# A two-helix grip: reviewing a minibinder against a DUF7053 protein

The target is a DUF7053 domain-containing protein from Diaporthe, possibly one domain of it: MPSEATITTTLATGVKEEAVIASLHNHEVYIKVTCPHLIDYKKISGEPAVGQSCVYEVTDKRPIGQTTFRLTLVNQPKGIDATVDGKSPTGSIHIESKWSVTSGRIEESIAIDSNAIMKRMIKGSVEKSHPEHHQSFVQAAQA

The starting design is a 75-residue minibinder: MDFEELLRELRRYFARLLRRLRRRARRRSRSGEDGEAEVAAEVLRMAIWMINFLADAFSRAELRRILNAALEVLQ

In silico complex, binder last:
């Protein structure tokens, strides 16, 4: 599935890549950073270890009600892979995110498996809102 | 991404969705006031879902314009 969006953040001098990776590997941090209006989450299965799937059910507050989706996190040596499985009125939404922290940069590559208008909409949303998430992971790494 | 361009695409999408839902309703013998109410509800459910999904990226005023686009298509 080809990438629909790539968001890149250059790390300031002095920010340790390993600390940023550690913040991504902390699944509570990941969920709270990527869902700033979080109501609750729970682990459905798995334990966080490199290469191992850990599945969560996440509920997030929206302007009109709330939404619940499945989040699968797989820690990687230099980042994390995230999969979101949710529903729209016309069918399933599947989003894959690959995070890499190398060469002084955070790179988030996002692939979307949905119809064309949903892809366009999701791409627009992530490009606008996700750079702030990168800064939050950096802040968590420095705390 | 330019919100005005996204909004134009969403307007076209809502118009296509409405036509598709009306054709489906006719094939299932769900016409008249009840069929139209069901179709309108489905278009609005999609608009609400999109607003919720886009809420972290766009302003309240921009999100309101998405709802208005769906309502205009239903007129």
């Amino acid at each position: 599935m080809p990438s629909e969006a790539t968001i890149t953040t250059t790390l300031a001098t002095g920010v340790k890549e390993e600390a940023v990776i550690a913040s991504l590997h902390n699944h509570e941090v990941y969920i709270k950073v990527t869902c700033p209006h979080l109501i609750d989450y729970k682990k459905i299965s798995g334990e966080p270890a490199v290469g191992q799937s850990c599945v969560y059910e996440v509920t997030d507050k929206r302007p009109i009600g709330q939404t619940t989706f499945r989040l699968t996190l797989v820690n990687q040596p230099k980042g994390i892979d995230a999969t979101v499985d949710g529903k729209s009125p016309t069918g399933s939404i599947h989003i894959e995110s690959k995070w890499s922290v190398t060469s002084g940069r955070i790179e988030e590559s996002i692939a979307i498996d949905s119809n064309a208008i949903m892809k366009r909409m999701i791409k627009g949303s992530v490009e606008k809102s996700h750079p702030e998430h990168h800064q939050s992971f950096v802040q968590a790494a420095q705390a | 991404m330019d919100f005005e361009e996204l909004l134009r695409e969403l307007r076209r999408y809502f118009a296509r969705l409405l036509r598709r839902l009306r054709r489906r309703a006719r094939r299932r013998s769900r016409s008249g006031e009840d069929g139209e109410a069901e179709v309108a509800a489905e278009v609005l459910r999609m608009a609400i879902w999109m607003i919720n999904f886009l809420a972290d990226a766009f302003s309240r005023a921009e999100l309101r314009r998405i709802l208005n686009a769906a309502l205009e298509v239903l007129q």

The binder engages through two helices. Its first lays L6, L10 and Y13 against target I117 and M121, while E5 and E9 form salt bridges with target R120. Its second places W49 and F53 in a hydrophobic patch around target P89, M118, M121 and I122, and N52 against the target's R62–I64 loop.

All structures and outcomes here are computed, not measured. Each variant is compared with the template, the best design up to that point.

## 1. F58R

With F58R on the binder, predicted affinity falls far below the template's. F58, in a loop, only grazes target K128, and the variant yields no reliable pose. A positive charge beside that lysine may be unwelcome, but no contacts are available to confirm it.

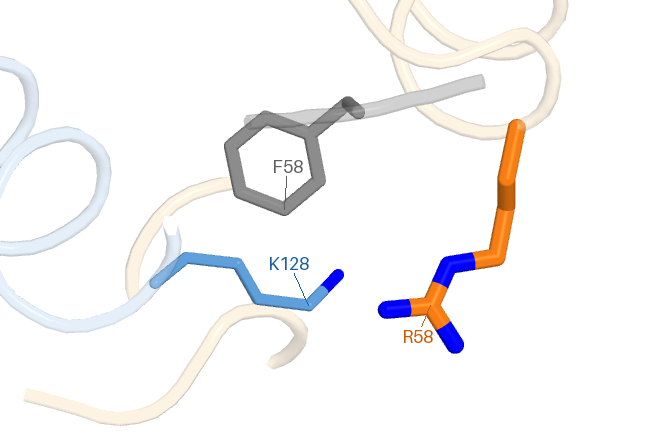
F58R near target K128, with the variant laid onto the earlier pose; the old side chain is gray, the new one orange and target residues blue. Dashes in these pictures mark polar contacts in a single prediction; the discussion ignores those that don't recur across predictions.

## 2. L6A

L6A is likely a setback. Alanine still touches target M121, but binder W49 and M50 lose that residue, and binder L10 loses target I117. Leucine's bulk may hold the surrounding hydrophobic cluster together.

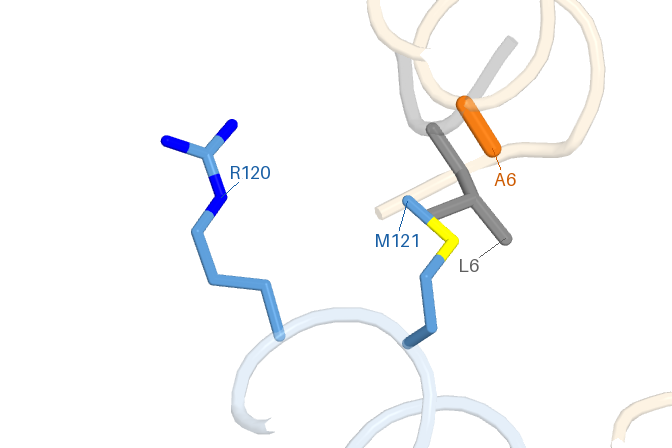
L6A beside target R120 and M121.

## 3. E9Q

E9Q, placed in the template, leaves predicted binding about where it was. The salt bridge to target R120 becomes a hydrogen bond and the packing persists, so a neutral polar partner seems sufficient. The template keeps E9.

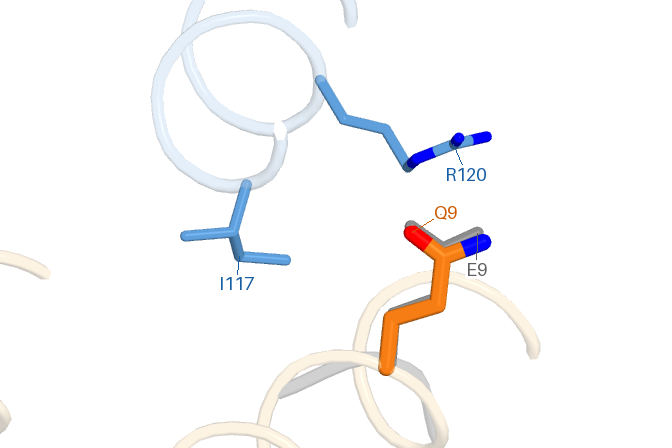
E9Q with target I117 and R120.

## 4. A57R

If we introduce A57R, we expect steady binding. Alanine packs against target S125 and K128; arginine instead meets target G124 and hydrogen-bonds to the backbone of M121. The exchange appears even, and the swap is not kept.

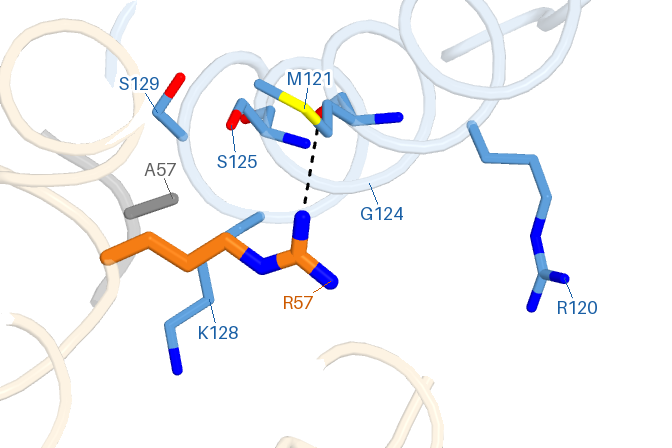
A57R among target M121, G124, S125 and K128.

## 5. R45K

With R45K, predicted affinity roughly matches the template's. Lysine rests against target P89, which arginine only brushes. The charge is conserved and the added contact seems to count for little, so R45 stays.

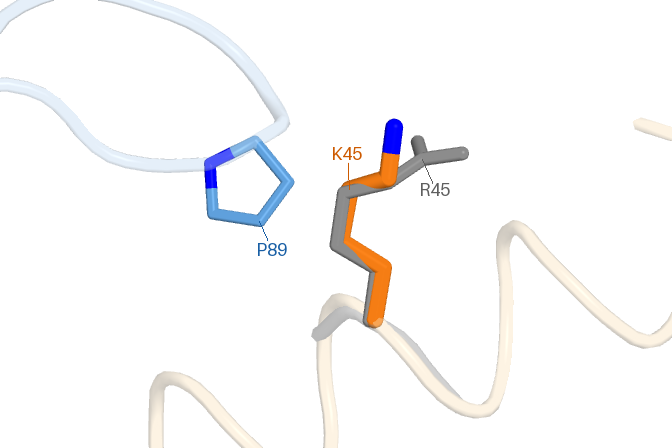
R45K next to target P89.

## 6. M50I

M50I is likely a wash. Either hydrophobic side chain covers target M121. Elsewhere, binder F53 gains target I95 while binder M46 loses target M118. The starting design remains the template.

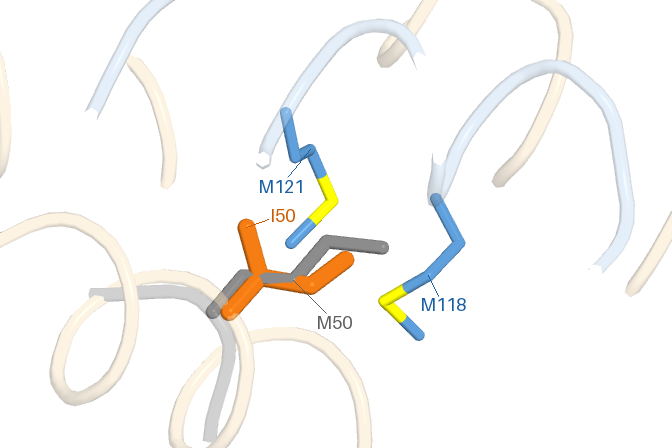
M50I facing target M118 and M121.

## 7. L6N and A55K

L6N and A55K, placed in the template, sharply weaken predicted binding. N6 hydrogen-bonds to target R120 and still touches M121, but binder W49 and M50 lose M121, as they did with L6A. K55 keeps alanine's contact with target P63 while bringing a positive charge close to target R62. Either swap could be costly.

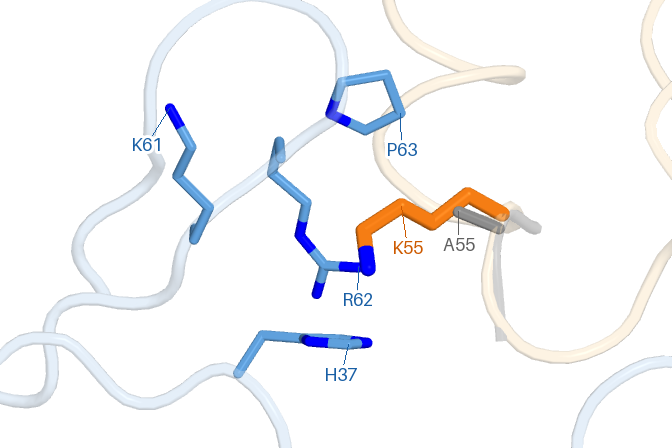
A55K near target H37, K61, R62 and P63.

## 8. L18A and D56N

If we introduce L18A and D56N, we expect tighter binding. Binder position 18 has no lasting target contact in either form. D56 forms a salt bridge with target R62 but also lies near the negative target D60; N56 only skims both. Relieving that repulsion may outweigh losing the bridge, though neither swap is tested alone. Both enter the template.

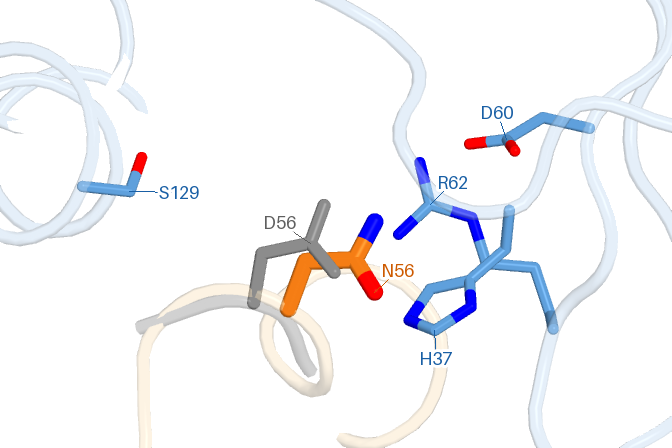
D56N among target H37, D60, R62 and S129.

## 9. I48L

With I48L, predicted affinity rises above the template's. Isoleucine scarcely reaches target I64, and leucine makes no consistent target contact here. Binder F53 gains packing against target M118, so the benefit may be indirect; the local contacts do not explain it. L48 is carried forward.

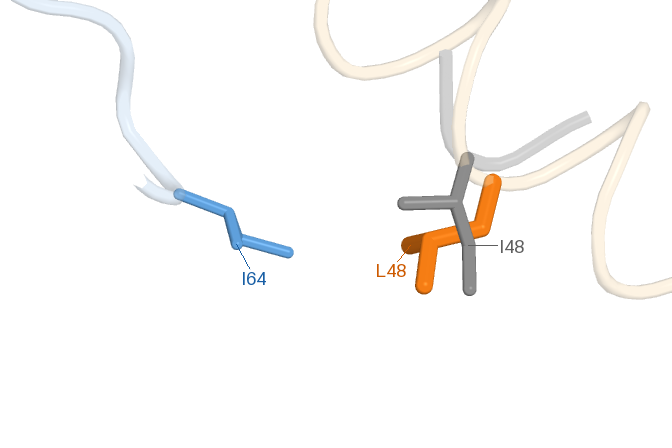
I48L near target I64.

## 10. M46A, M50I and A57Q

M46A, M50I and A57Q together are likely a major setback. A46 gives up methionine's packing against target T90. I50 picks up T90 and keeps M121 but loses I117, while Q57 keeps target S125 and loses K128. M50I was neutral on an earlier template, which casts suspicion on the other two without settling the matter.

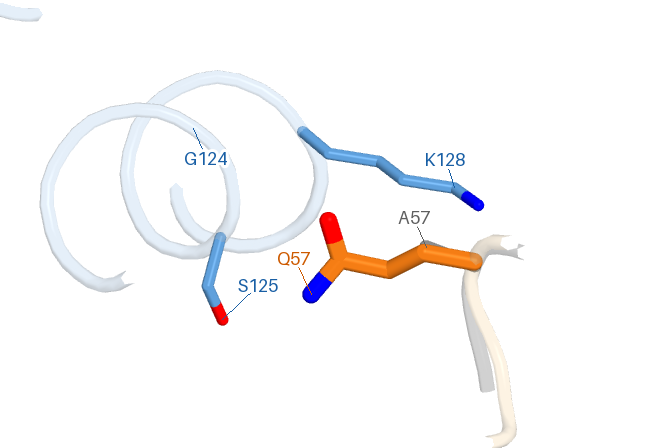
A57Q with target G124, S125 and K128, the old binder laid onto the new pose.

## 11. N52E and A57Q

N52E and A57Q, placed in the template, make predicted binding much weaker. N52 packs against target I64 and hydrogen-bonds to its backbone; E52 does neither and touches P63 instead. Q57 again loses target K128, and the pose shifts. Losing the backbone anchor is a plausible cause, but the swaps are not separated.

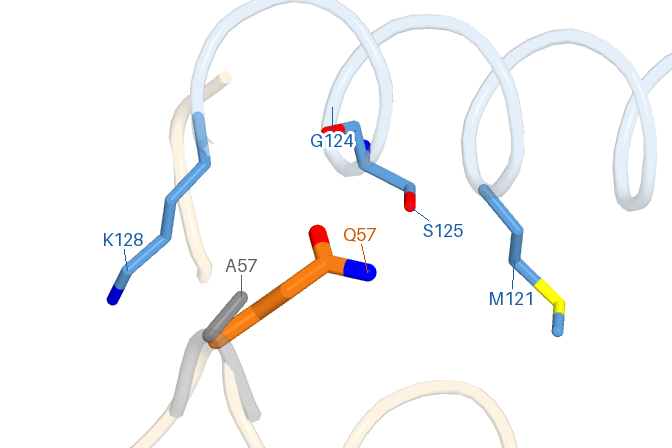
A57Q with target M121, G124, S125 and K128, the old binder laid onto the new pose.

## 12. E5M, W49Q and F53H

If we introduce E5M, W49Q and F53H, we expect far looser binding. Binder position 5 has no stable target contact before or after. Q49 retains only P89 of tryptophan's partners on the target, and H53 leaves target M118, M121 and I122 for S88 and P89. Two more polar side chains probably cover this greasy patch poorly.

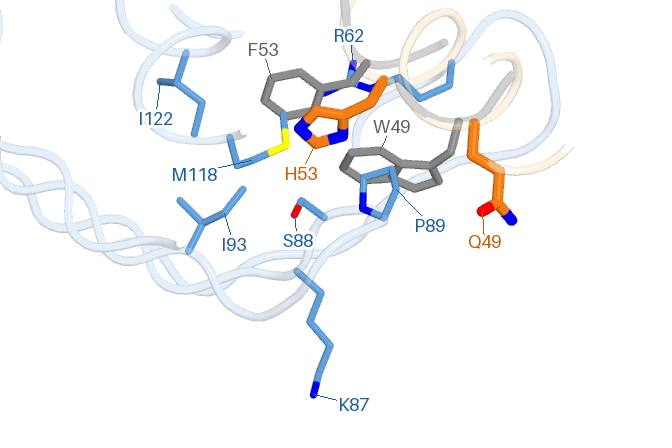
W49Q and F53H among target S88, P89, M118 and I122.

## 13. L17M, W49F and F53V

With L17M, W49F and F53V, predicted affinity increases over the template's. Binder position 17 stays clear of the target. F49 keeps tryptophan's contacts with target S88, P89 and M118 and adds K87 and I93. V53 gives up target M118 and a backbone hydrogen bond to R62, but holds M121 and I122 and forms a backbone hydrogen bond with S125. The smaller, still hydrophobic pair may seat more snugly, though credit belongs to the set. All three join the template.

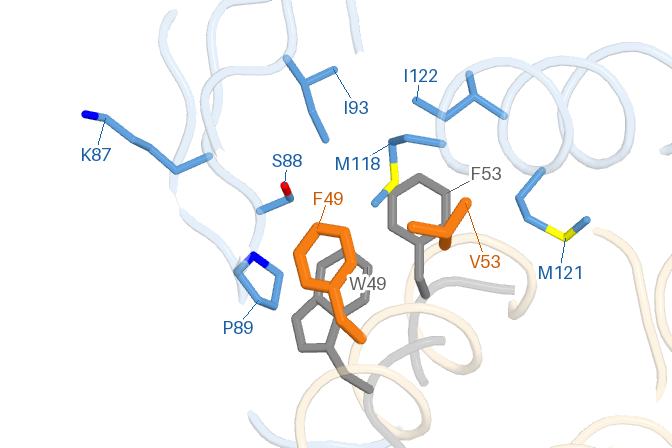
W49F and F53V against target K87, P89, I93, M118, M121 and I122.

## 14. N52Q

N52Q is likely a large step back. Glutamine touches target R62 and P63, but asparagine's packing against I64 and its hydrogen bonds with the R62–I64 loop are gone. The amide is the same and only one methylene is added, so reach appears decisive. That also fits the result with the equally long E52.

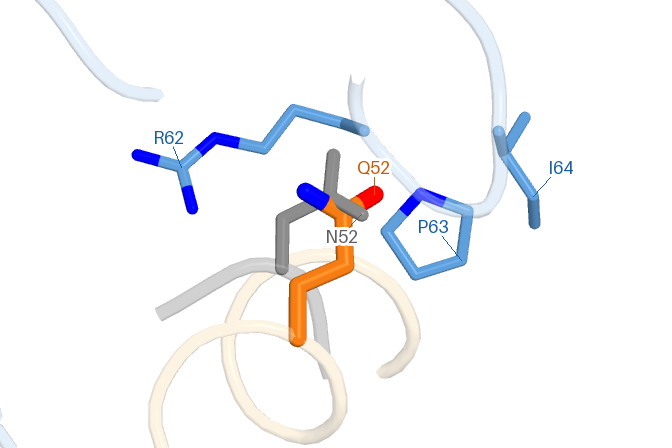
N52Q along target R62, P63 and I64.

## 15. L6Y and L54F

L6Y and L54F, placed in the template, greatly reduce predicted binding. Y6 hydrogen-bonds to the backbone of target R120 but leaves M121, as does binder L10. F54 adds target M118 and I122 to leucine's contacts with M121 and S125. The rings may crowd the cluster despite those additions; their separate effects are unknown.

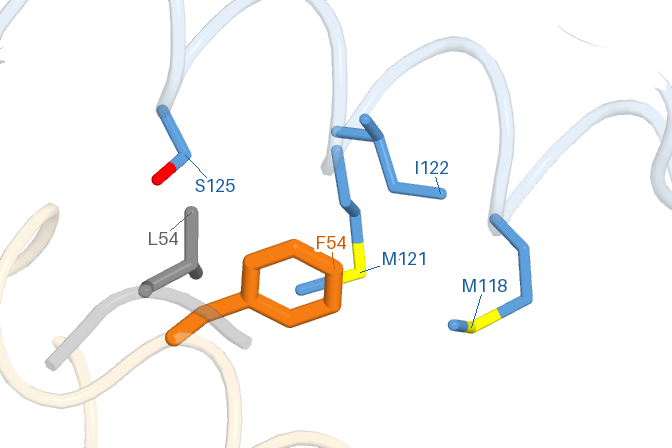
L54F against target M118, M121, I122 and S125.

## 16. M1L and F49H

If we introduce M1L and F49H, we expect much looser binding. L1 keeps target G124 but loses R120. H49 loses phenylalanine's contacts with target K87 and I93, and binder M50 comes away from target I117 and M118. As with Q49, polarity may suit this patch badly, although M1L could contribute.

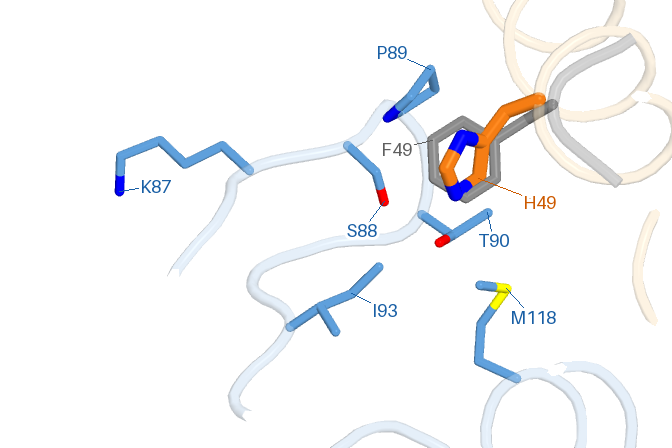
F49H among target K87, S88, P89, I93 and M118.

## The resulting design

The best design overall is variant 13: MDFEELLRELRRYFARMARRLRRRARRRSRSGEDGEAEVAAEVLRMALFMINVLANAFSRAELRRILNAALEVLQ

It carries L17M, L18A, I48L, W49F, F53V and D56N. It is predicted to bind far better than the starting design, with a confidently modelled interface.

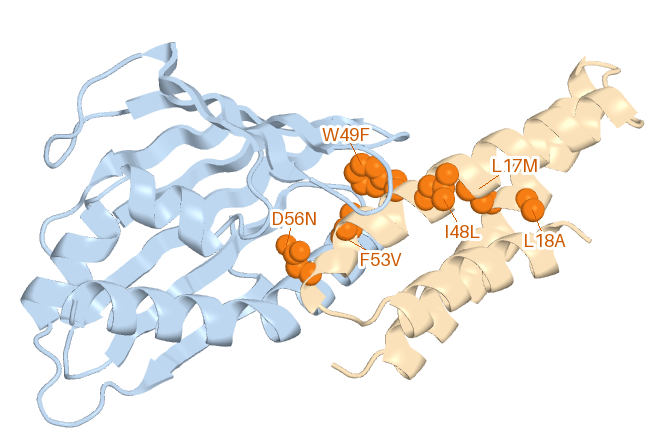
The final complex, target in pale blue and binder in pale orange, with side chains that differ from the start as orange spheres.

## What this target wants

The predictions favor well-fitted hydrophobic cover over target P89, I93, I117, M118, M121 and I122. On the binder, that means phenylalanine at 49 paired with valine at 53, leucine at 6 and 54, and methionine at 46 and 50, with isoleucine tolerated at 50 in the starting design. The target's R62–I64 loop is best served by asparagine at binder 52.

Around this core, the models prefer leucine at binder 48 and, with less certainty, neutral asparagine at 56. They accept glutamine at 9, lysine at 45 and arginine at 57 without gain.

Single swaps argue against shrinking binder L6, lengthening N52 or putting arginine at 58. Combined swaps suggest also avoiding polar residues at 49 and 53, aromatics at 6 and 54, alanine at 46, lysine at 55 and glutamine at 57.